User: The target is the SprT-like protein from Lactobacillales: MLTNQELTAKVKEISLTYFKQSFDHEAKWNQRLRTTGGRFFPKDLHLDFNPKMAELKDFEGVILHELTHYHLYRSKRGYKHRDADFKRLLSQVGGLRYAPSVIDKKIKYYYSCQNCGQLYPRQRKIDTKKYRCGKCRGKLILKTSGN

The starting binder is a nanobody: QVQLVESGGGLVQAGGSLRLSCAASGNIASFNVKGWYRQTPGSQRELVATILRINPNDAGNTNYVDSVKGRFTISGDNAKNTVYLQMSSLKPEDTAVYYCNLRERYGYPGGIDNYWGQGTQVTVSS

Co-folded model of the target and the binder:
Amino acid sequence: MLTNQELTAKVKEISLTYFKQSFDHEAKWNQRLRTTGGRFFPKDLHLDFNPKMAELKDFEGVILHELTHYHLYRSKRGYKHRDADFKRLLSQVGGLRYAPSVIDKKIKYYYSCQNCGQLYPRQRKIDTKKYRCGKCRGKLILKTSGN
Amino acid sequence: QVQLVESGGGLVQAGGSLRLSCAASGNIASFNVKGWYRQTPGSQRELVATILRINPNDAGNTNYVDSVKGRFTISGDNAKNTVYLQMSSLKPEDTAVYYCNLRERYGYPGGIDNYWGQGTQVTVSS
């Protein structure tokens, strides 16, 4: 599992790549988070992440979610989930709209579109010869399988 | 597992041009980030340029560190599984080892989310 320093470095890389803006604060693991995947703290501008998120294939999507709060808050724009600015920026960067349940043990397969990268979590294998990306109709590729 | 091999580095005079190539052993179209980084001895690896593909049918969004904007161009060729960095108007401060990077959004923690090459040296003489 990443250290807090390595986590901060990963968040900084993602921030520059997706938002074209630096992440200047700290990211930390917080074991007390139960159902929440991550949390943005306006007082000191740090991010907390639930250690169970380290087990997710799309942990990057959780990071994008929290960075959306961070960047909007710093820009003095609507940074809460219900705000139009948040919904718009989150969609633009491809972040997860909600923290995934760490107890969602039924998702065993992650398919991604070869063209656009859209994630399709599935409980069962799909026939990639029949099904295409619902967003762009590109070919789907299995990225992970259940063991 | 994808292996990356950079080429095209070398010695060039200031003001010159080089084209770096990154040949991938796998399908680069499946990666949501393609990038170039560089590193000098004693420093941390720094981002140079990326292609980020979020939306379907987009050519991908390019991003550059300010010091190379207008001089460097990143591109990809999915048919050849190759990522390029076209470098123009080279300066002595561009001297570094250049590394190719492919990132999977869905590779962590169930796999490697970053793939790196071994690097290619670029040396710009004054």

Where does it sit?

Expert: The site spans the target's helical stretch K10–Y18, the region K57–L64, and Q92–L96. Numbering runs sequentially along each chain, with no antibody scheme. Structures and outcomes alike come from a prediction model's assessment of the interface, and nothing is measured. Each mutant is compared with the template, the best design so far.

User: Tell me whether R103Y, P109I and D113V affect binding.

Expert: They seem to: predicted binding weakens sharply. In the template's CDR3, R103 forms salt bridges with target E13 and E60, D113 pairs with target K10, and P109 rests against target E55 and K57. Neutral replacements cannot keep those charge pairs, a possible reason the mutant has no reliable pose.

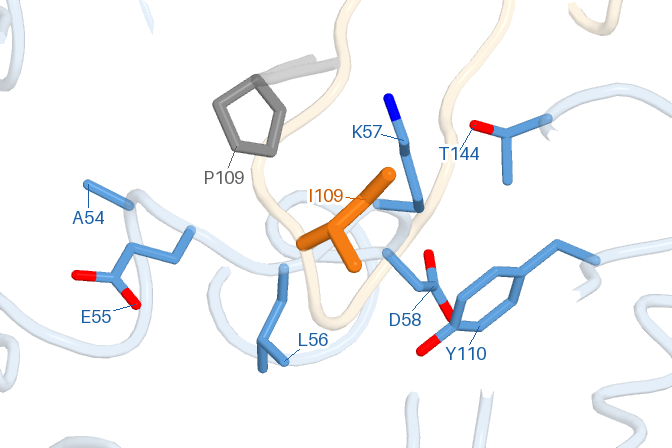
P109I overlaid on the earlier pose near target E55 and K57, with the old side chain gray, the new orange and target residues blue. Throughout, dashed lines are the polar contacts of just the one model drawn; only those that persist from model to model count as bonds in the text.

User: Suppose I introduce L52V, P56N and I112G. What happens?

Expert: Predicted binding increases, making this the template. In CDR2, the smaller V52 still touches target T17 and Y18, while position 56 trades target C116 and C136 for Q118. Position 112 in CDR3 makes no lasting contact either way. The binder shifts: its N27 hydrogen-bonds to the backbone of target Q114, Y106 reaches target Y110, and G107 pairs backbones with target K57. Its V33–T17 and D113–K10 contacts disappear. No single edit can be credited.

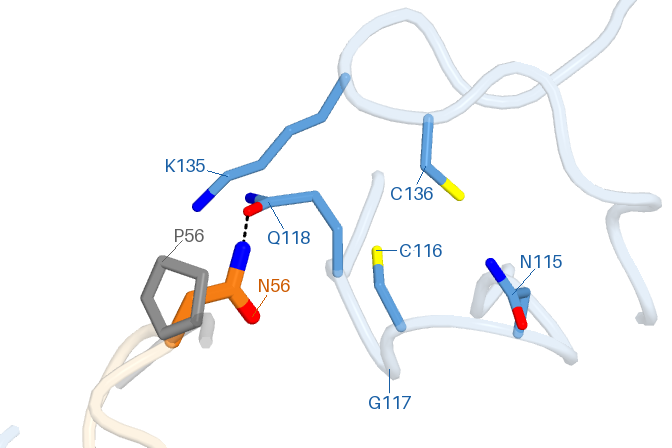
P56N near target C116, Q118 and C136.

User: Characterise the effect of N56K and Y108N.

Expert: Unfavourable: predicted binding suffers. N56 touches target Q118 and CDR3's Y108 lies against target K10, but neither replacement holds a contact. Asparagine may be too short to stand in for the ring. The pose moves, and the contacts just gained by binder N27, Y106 and G107 go too.

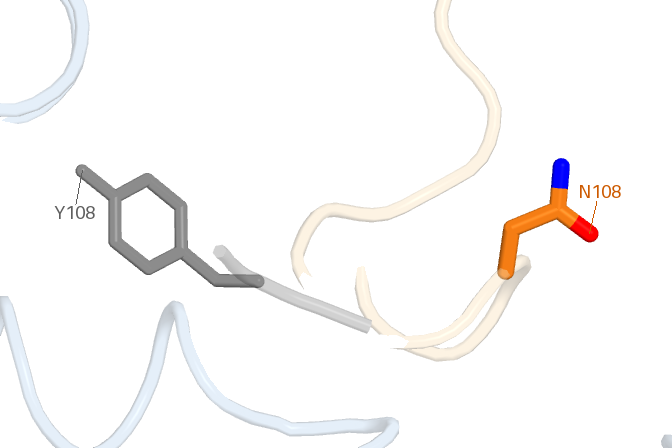
Y108N with the old binder overlaid on the new pose, and no target residue close enough to draw.

User: Do V52I, R53H and G111D affect binding?

Expert: Apparently so: predicted binding falls steeply, with no dependable pose. V52 sits against target T17 and Y18, CDR2's R53 grazes target C116 and G117, and CDR3's G111 has no stable partner. These contacts don't explain so large a loss.

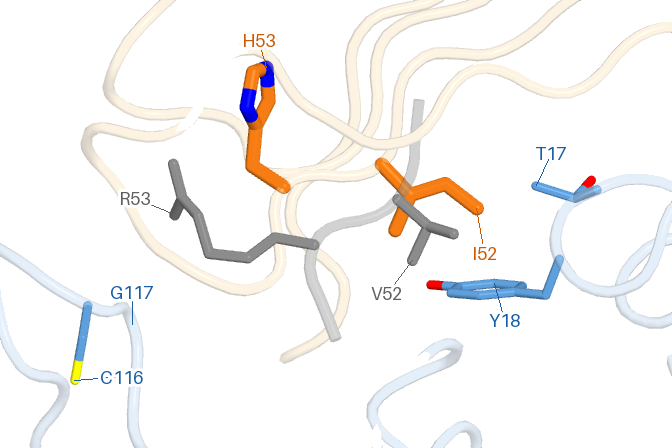
V52I and R53H near target T17, Y18, C116 and G117.

User: What happens with T50A and N56S?

Expert: Predicted binding decreases greatly. Position 50 in CDR2 brushes target T17 before and after, while the shorter S56 leaves target Q118 and only skims N115. The binder's N27–Q114 and Y106–Y110 contacts are lost as it shifts, so repositioning may matter more than the small local changes.

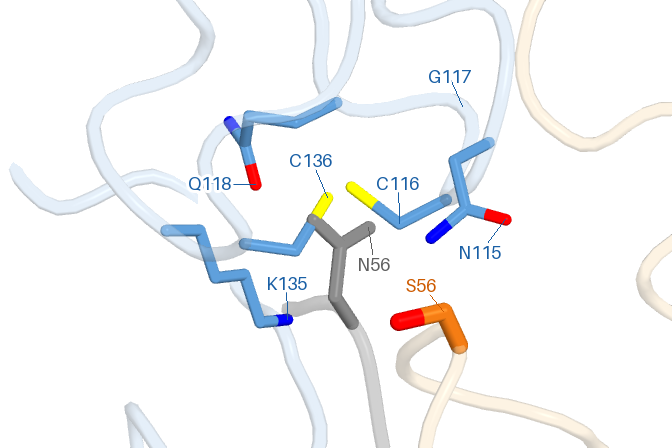
N56S near target N115 and Q118.

User: How would you characterise R53K, N56F and P109M?

Expert: Unfavourable: modelled binding declines. K53 loses arginine's light touch, and F56 meets target N115 instead of Q118. Where P109 grazes target A54, the longer M109 reaches K10, F59 and E60. Binder Y108 and G111 gain hydrogen bonds, but in the shifted pose N27 loses its own and Y106 leaves target D58 and Y110. The gains seem not to cover the losses.

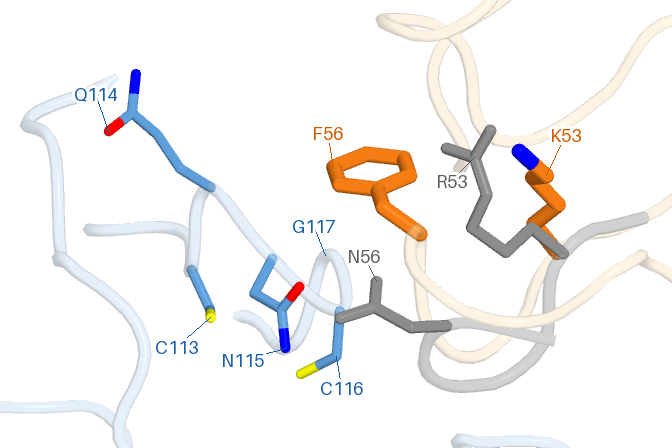
N56F and R53K near target N115, C116 and G117, with the old binder overlaid on the new pose.

User: Tell me whether T50R and Y106M make a difference.

Expert: They seem to: predicted binding is far weaker, and the placement is uncertain. Y106 lies against target D58, Y110 and L119, with a flat ring that methionine lacks. Arginine might also crowd the spot where T50 skims target T17.

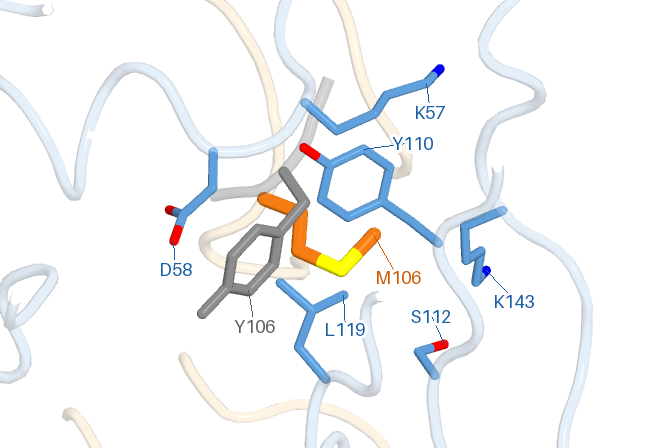
Y106M near target D58, Y110 and L119.

User: Say I introduce V52R, G107L and D113R.

Expert: Predicted binding drops heavily, leaving no trustworthy pose. V52R puts a long, charged side chain against target T17 and Y18, while leucine could restrict the backbone through which G107 bonds to target K57. D113 has no contact to lose. The causes can't be separated.

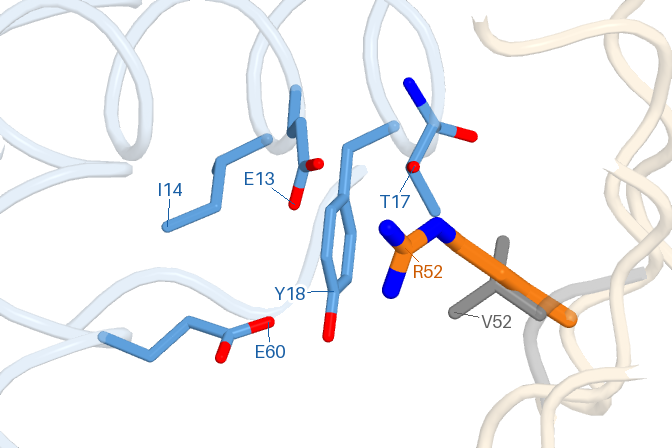
V52R overlaid on the earlier pose near target T17 and Y18.

User: Characterise E104D, G107P and P109L.

Expert: Very unfavourable: predicted binding suffers badly, with no convincing pose. Aspartate shortens the reach of CDR3's E104 toward its salt-bridge partner, target K143, and P109 gives up only a faint touch on target A54. Proline lacks a backbone NH and stiffens the loop, which could disrupt G107's pairing with target K57.

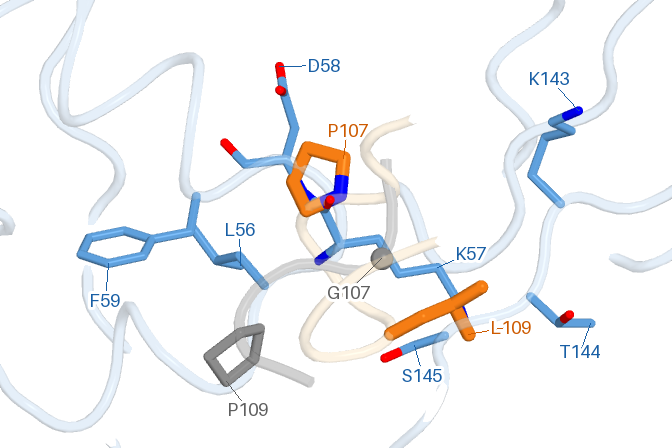
P109L and G107P overlaid on the earlier pose near target K57, D58 and F59.

User: Do E104S and P109L affect binding?

Expert: They don't appear to: predicted binding is about level, and the template stays. S104 loses the bridge to target K143, while L109 finds target L2, K10 and F59. That greasy contact may offset the loss, along with contacts shed by binder N27, N56 and Y106 as the pose shifts. P109L is thus tolerated here, pointing to G107P or E104D in the previous mutant.

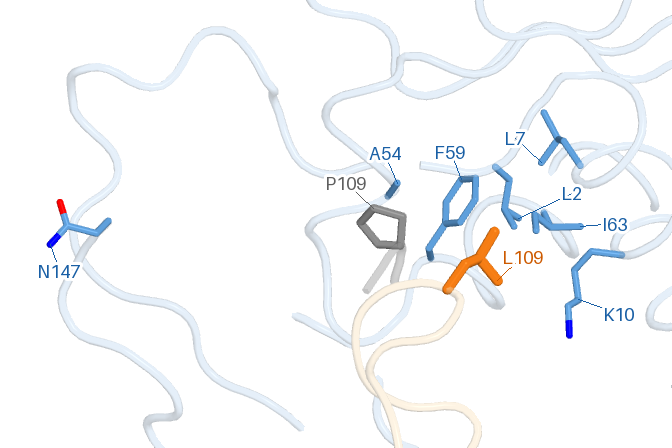
P109L near target L2, K10 and F59.

User: What happens if I add R53K, R105P and Y108P?

Expert: Predicted binding decreases drastically, and no pose is credible. CDR3's R105 forms a salt bridge with target D58, lies along E60 and hydrogen-bonds to the G94 backbone. Proline cannot match that reach or charge, and a second proline removes Y108's ring from target K10. R53's contact is marginal, so the prolines are likelier causes.

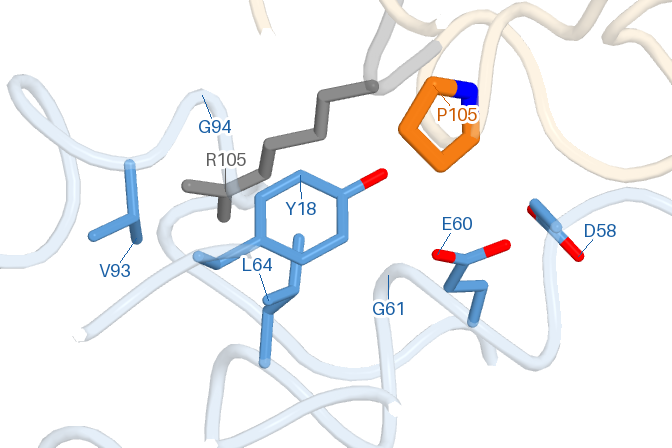
R105P near target D58, E60 and G94.

User: Characterise the effect of R53I and D113L.

Expert: Strongly favourable: predicted binding improves greatly, and this becomes the template. R53's faint contact with target C116 and G117 goes, and neither new hydrophobic residue touches the target consistently. Instead, binder Y108 gains hydrogen bonds to target K10 and E13 and settles against E13. The effect looks indirect, perhaps through loop shape, and neither edit is isolated.

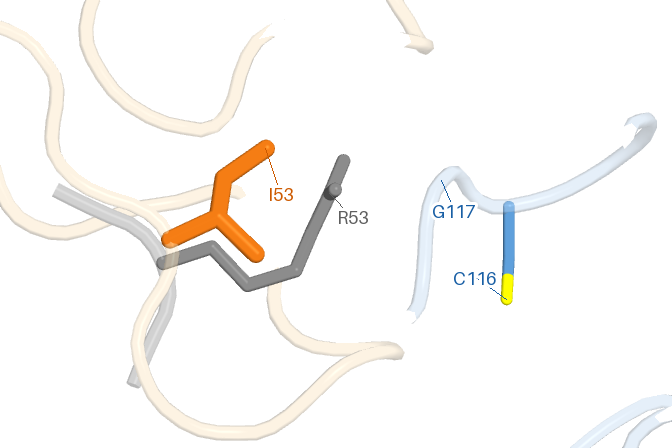
R53I near target C116 and G117.

User: Tell me whether G107E and Y108Q affect binding.

Expert: They seem to: predicted binding weakens markedly. E107 keeps the backbone bond to target K57, but Q108 holds none of tyrosine's contacts with target K10, E13, I14 and E60. The pose shifts, and binder P109 leaves target L2, K10 and F59. Losing the ring and its hydroxyl is the likelier cause.

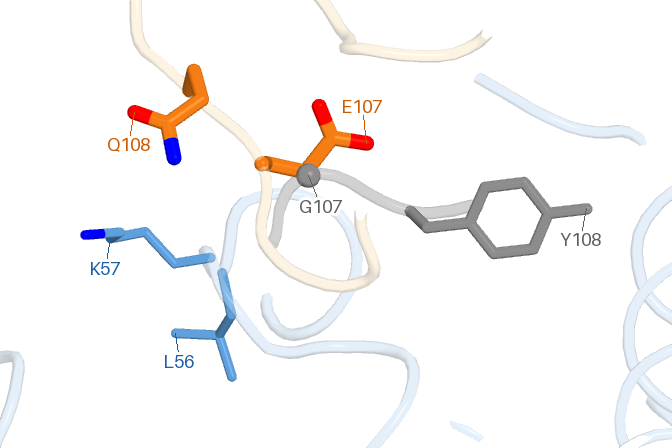
Y108Q and G107E near target L56 and K57, with the old binder overlaid on the new pose.

User: Suppose I make A29F, N32H and I54T.

Expert: Predicted binding decreases substantially. In CDR1, F29 gains a contact with target Q114, while H32 loses asparagine's slight touch on target Y18. In CDR2, I54 nestles against target Y18, Q92 and V93, but the smaller, polar T54 meets only V93 and G94. Binder N56 gains a hydrogen bond to target S91, yet the shift costs Y108 its bonds to target K10 and E13, which may matter more.

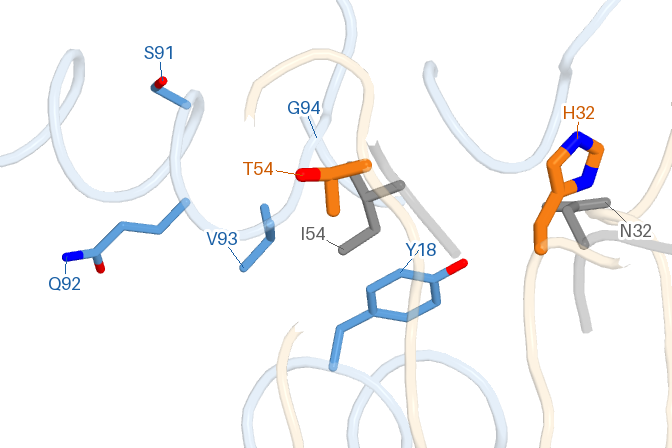
I54T and N32H near target Y18, Q92 and V93.

User: Characterise I54R, N56P and Y106R.

Expert: Unfavourable: predicted binding suffers. R54 keeps target V93 and hydrogen-bonds to the Q92 backbone, but loses Y18. Position 56 has no stable contact before or after. Y106 rests on target K57 and D58, whereas R106 leaves D58 and brings its positive charge beside K57, a plausible repulsion.

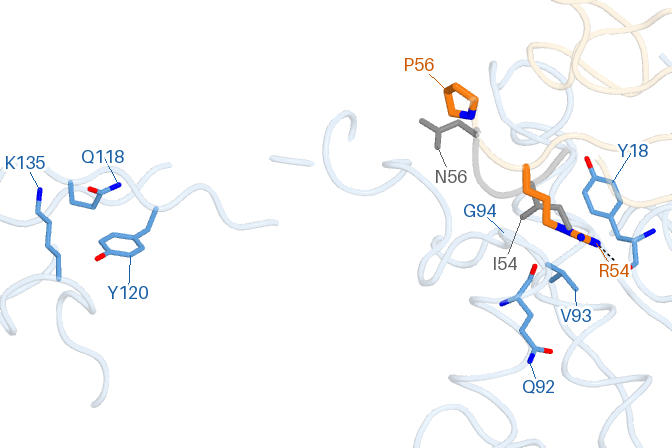
I54R and N56P near target Y18, Q92, V93 and Q118.

User: Which design comes out best?

Expert: The one carrying L52V, R53I, P56N, I112G and D113L, predicted to bind far better than the start, with a confidently modelled interface: QVQLVESGGGLVQAGGSLRLSCAASGNIASFNVKGWYRQTPGSQRELVATIVIINNNDAGNTNYVDSVKGRFTISGDNAKNTVYLQMSSLKPEDTAVYYCNLRERYGYPGGGLNYWGQGTQVTVSS

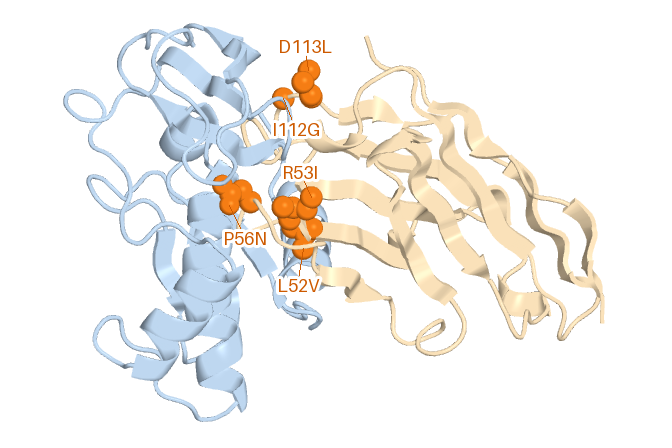
The final complex, with the target pale blue, the binder pale orange and side chains differing from the start as orange spheres.

User: What does this target want from a binder?

Expert: The predictions favour a CDR3 with arginines at 103 and 105 for target E60 and D58, tyrosine at 106 against K57 and D58, and glycine at 107 pairing backbones with K57. Tyrosine at 108 both packs and hydrogen-bonds at target K10 and E13, while proline at 109 covers L2, F59 and I63.

Around target T17, Y18 and V93, they favour compact side chains: binder T50 and the hydrophobic V52 and I54. Framework Y37, L47 and N63, never edited, meet target E13, L16 and K20. Hydrophobic residues at 53 and 113 appear to help indirectly, as a pair.

The predictions argue against new prolines at 105, 107 or 108, replacing either CDR3 tyrosine, arginine at 50 or 52, and positive charge at 106 beside target K57. Every mutant combines edits, so these single-position preferences remain inferences.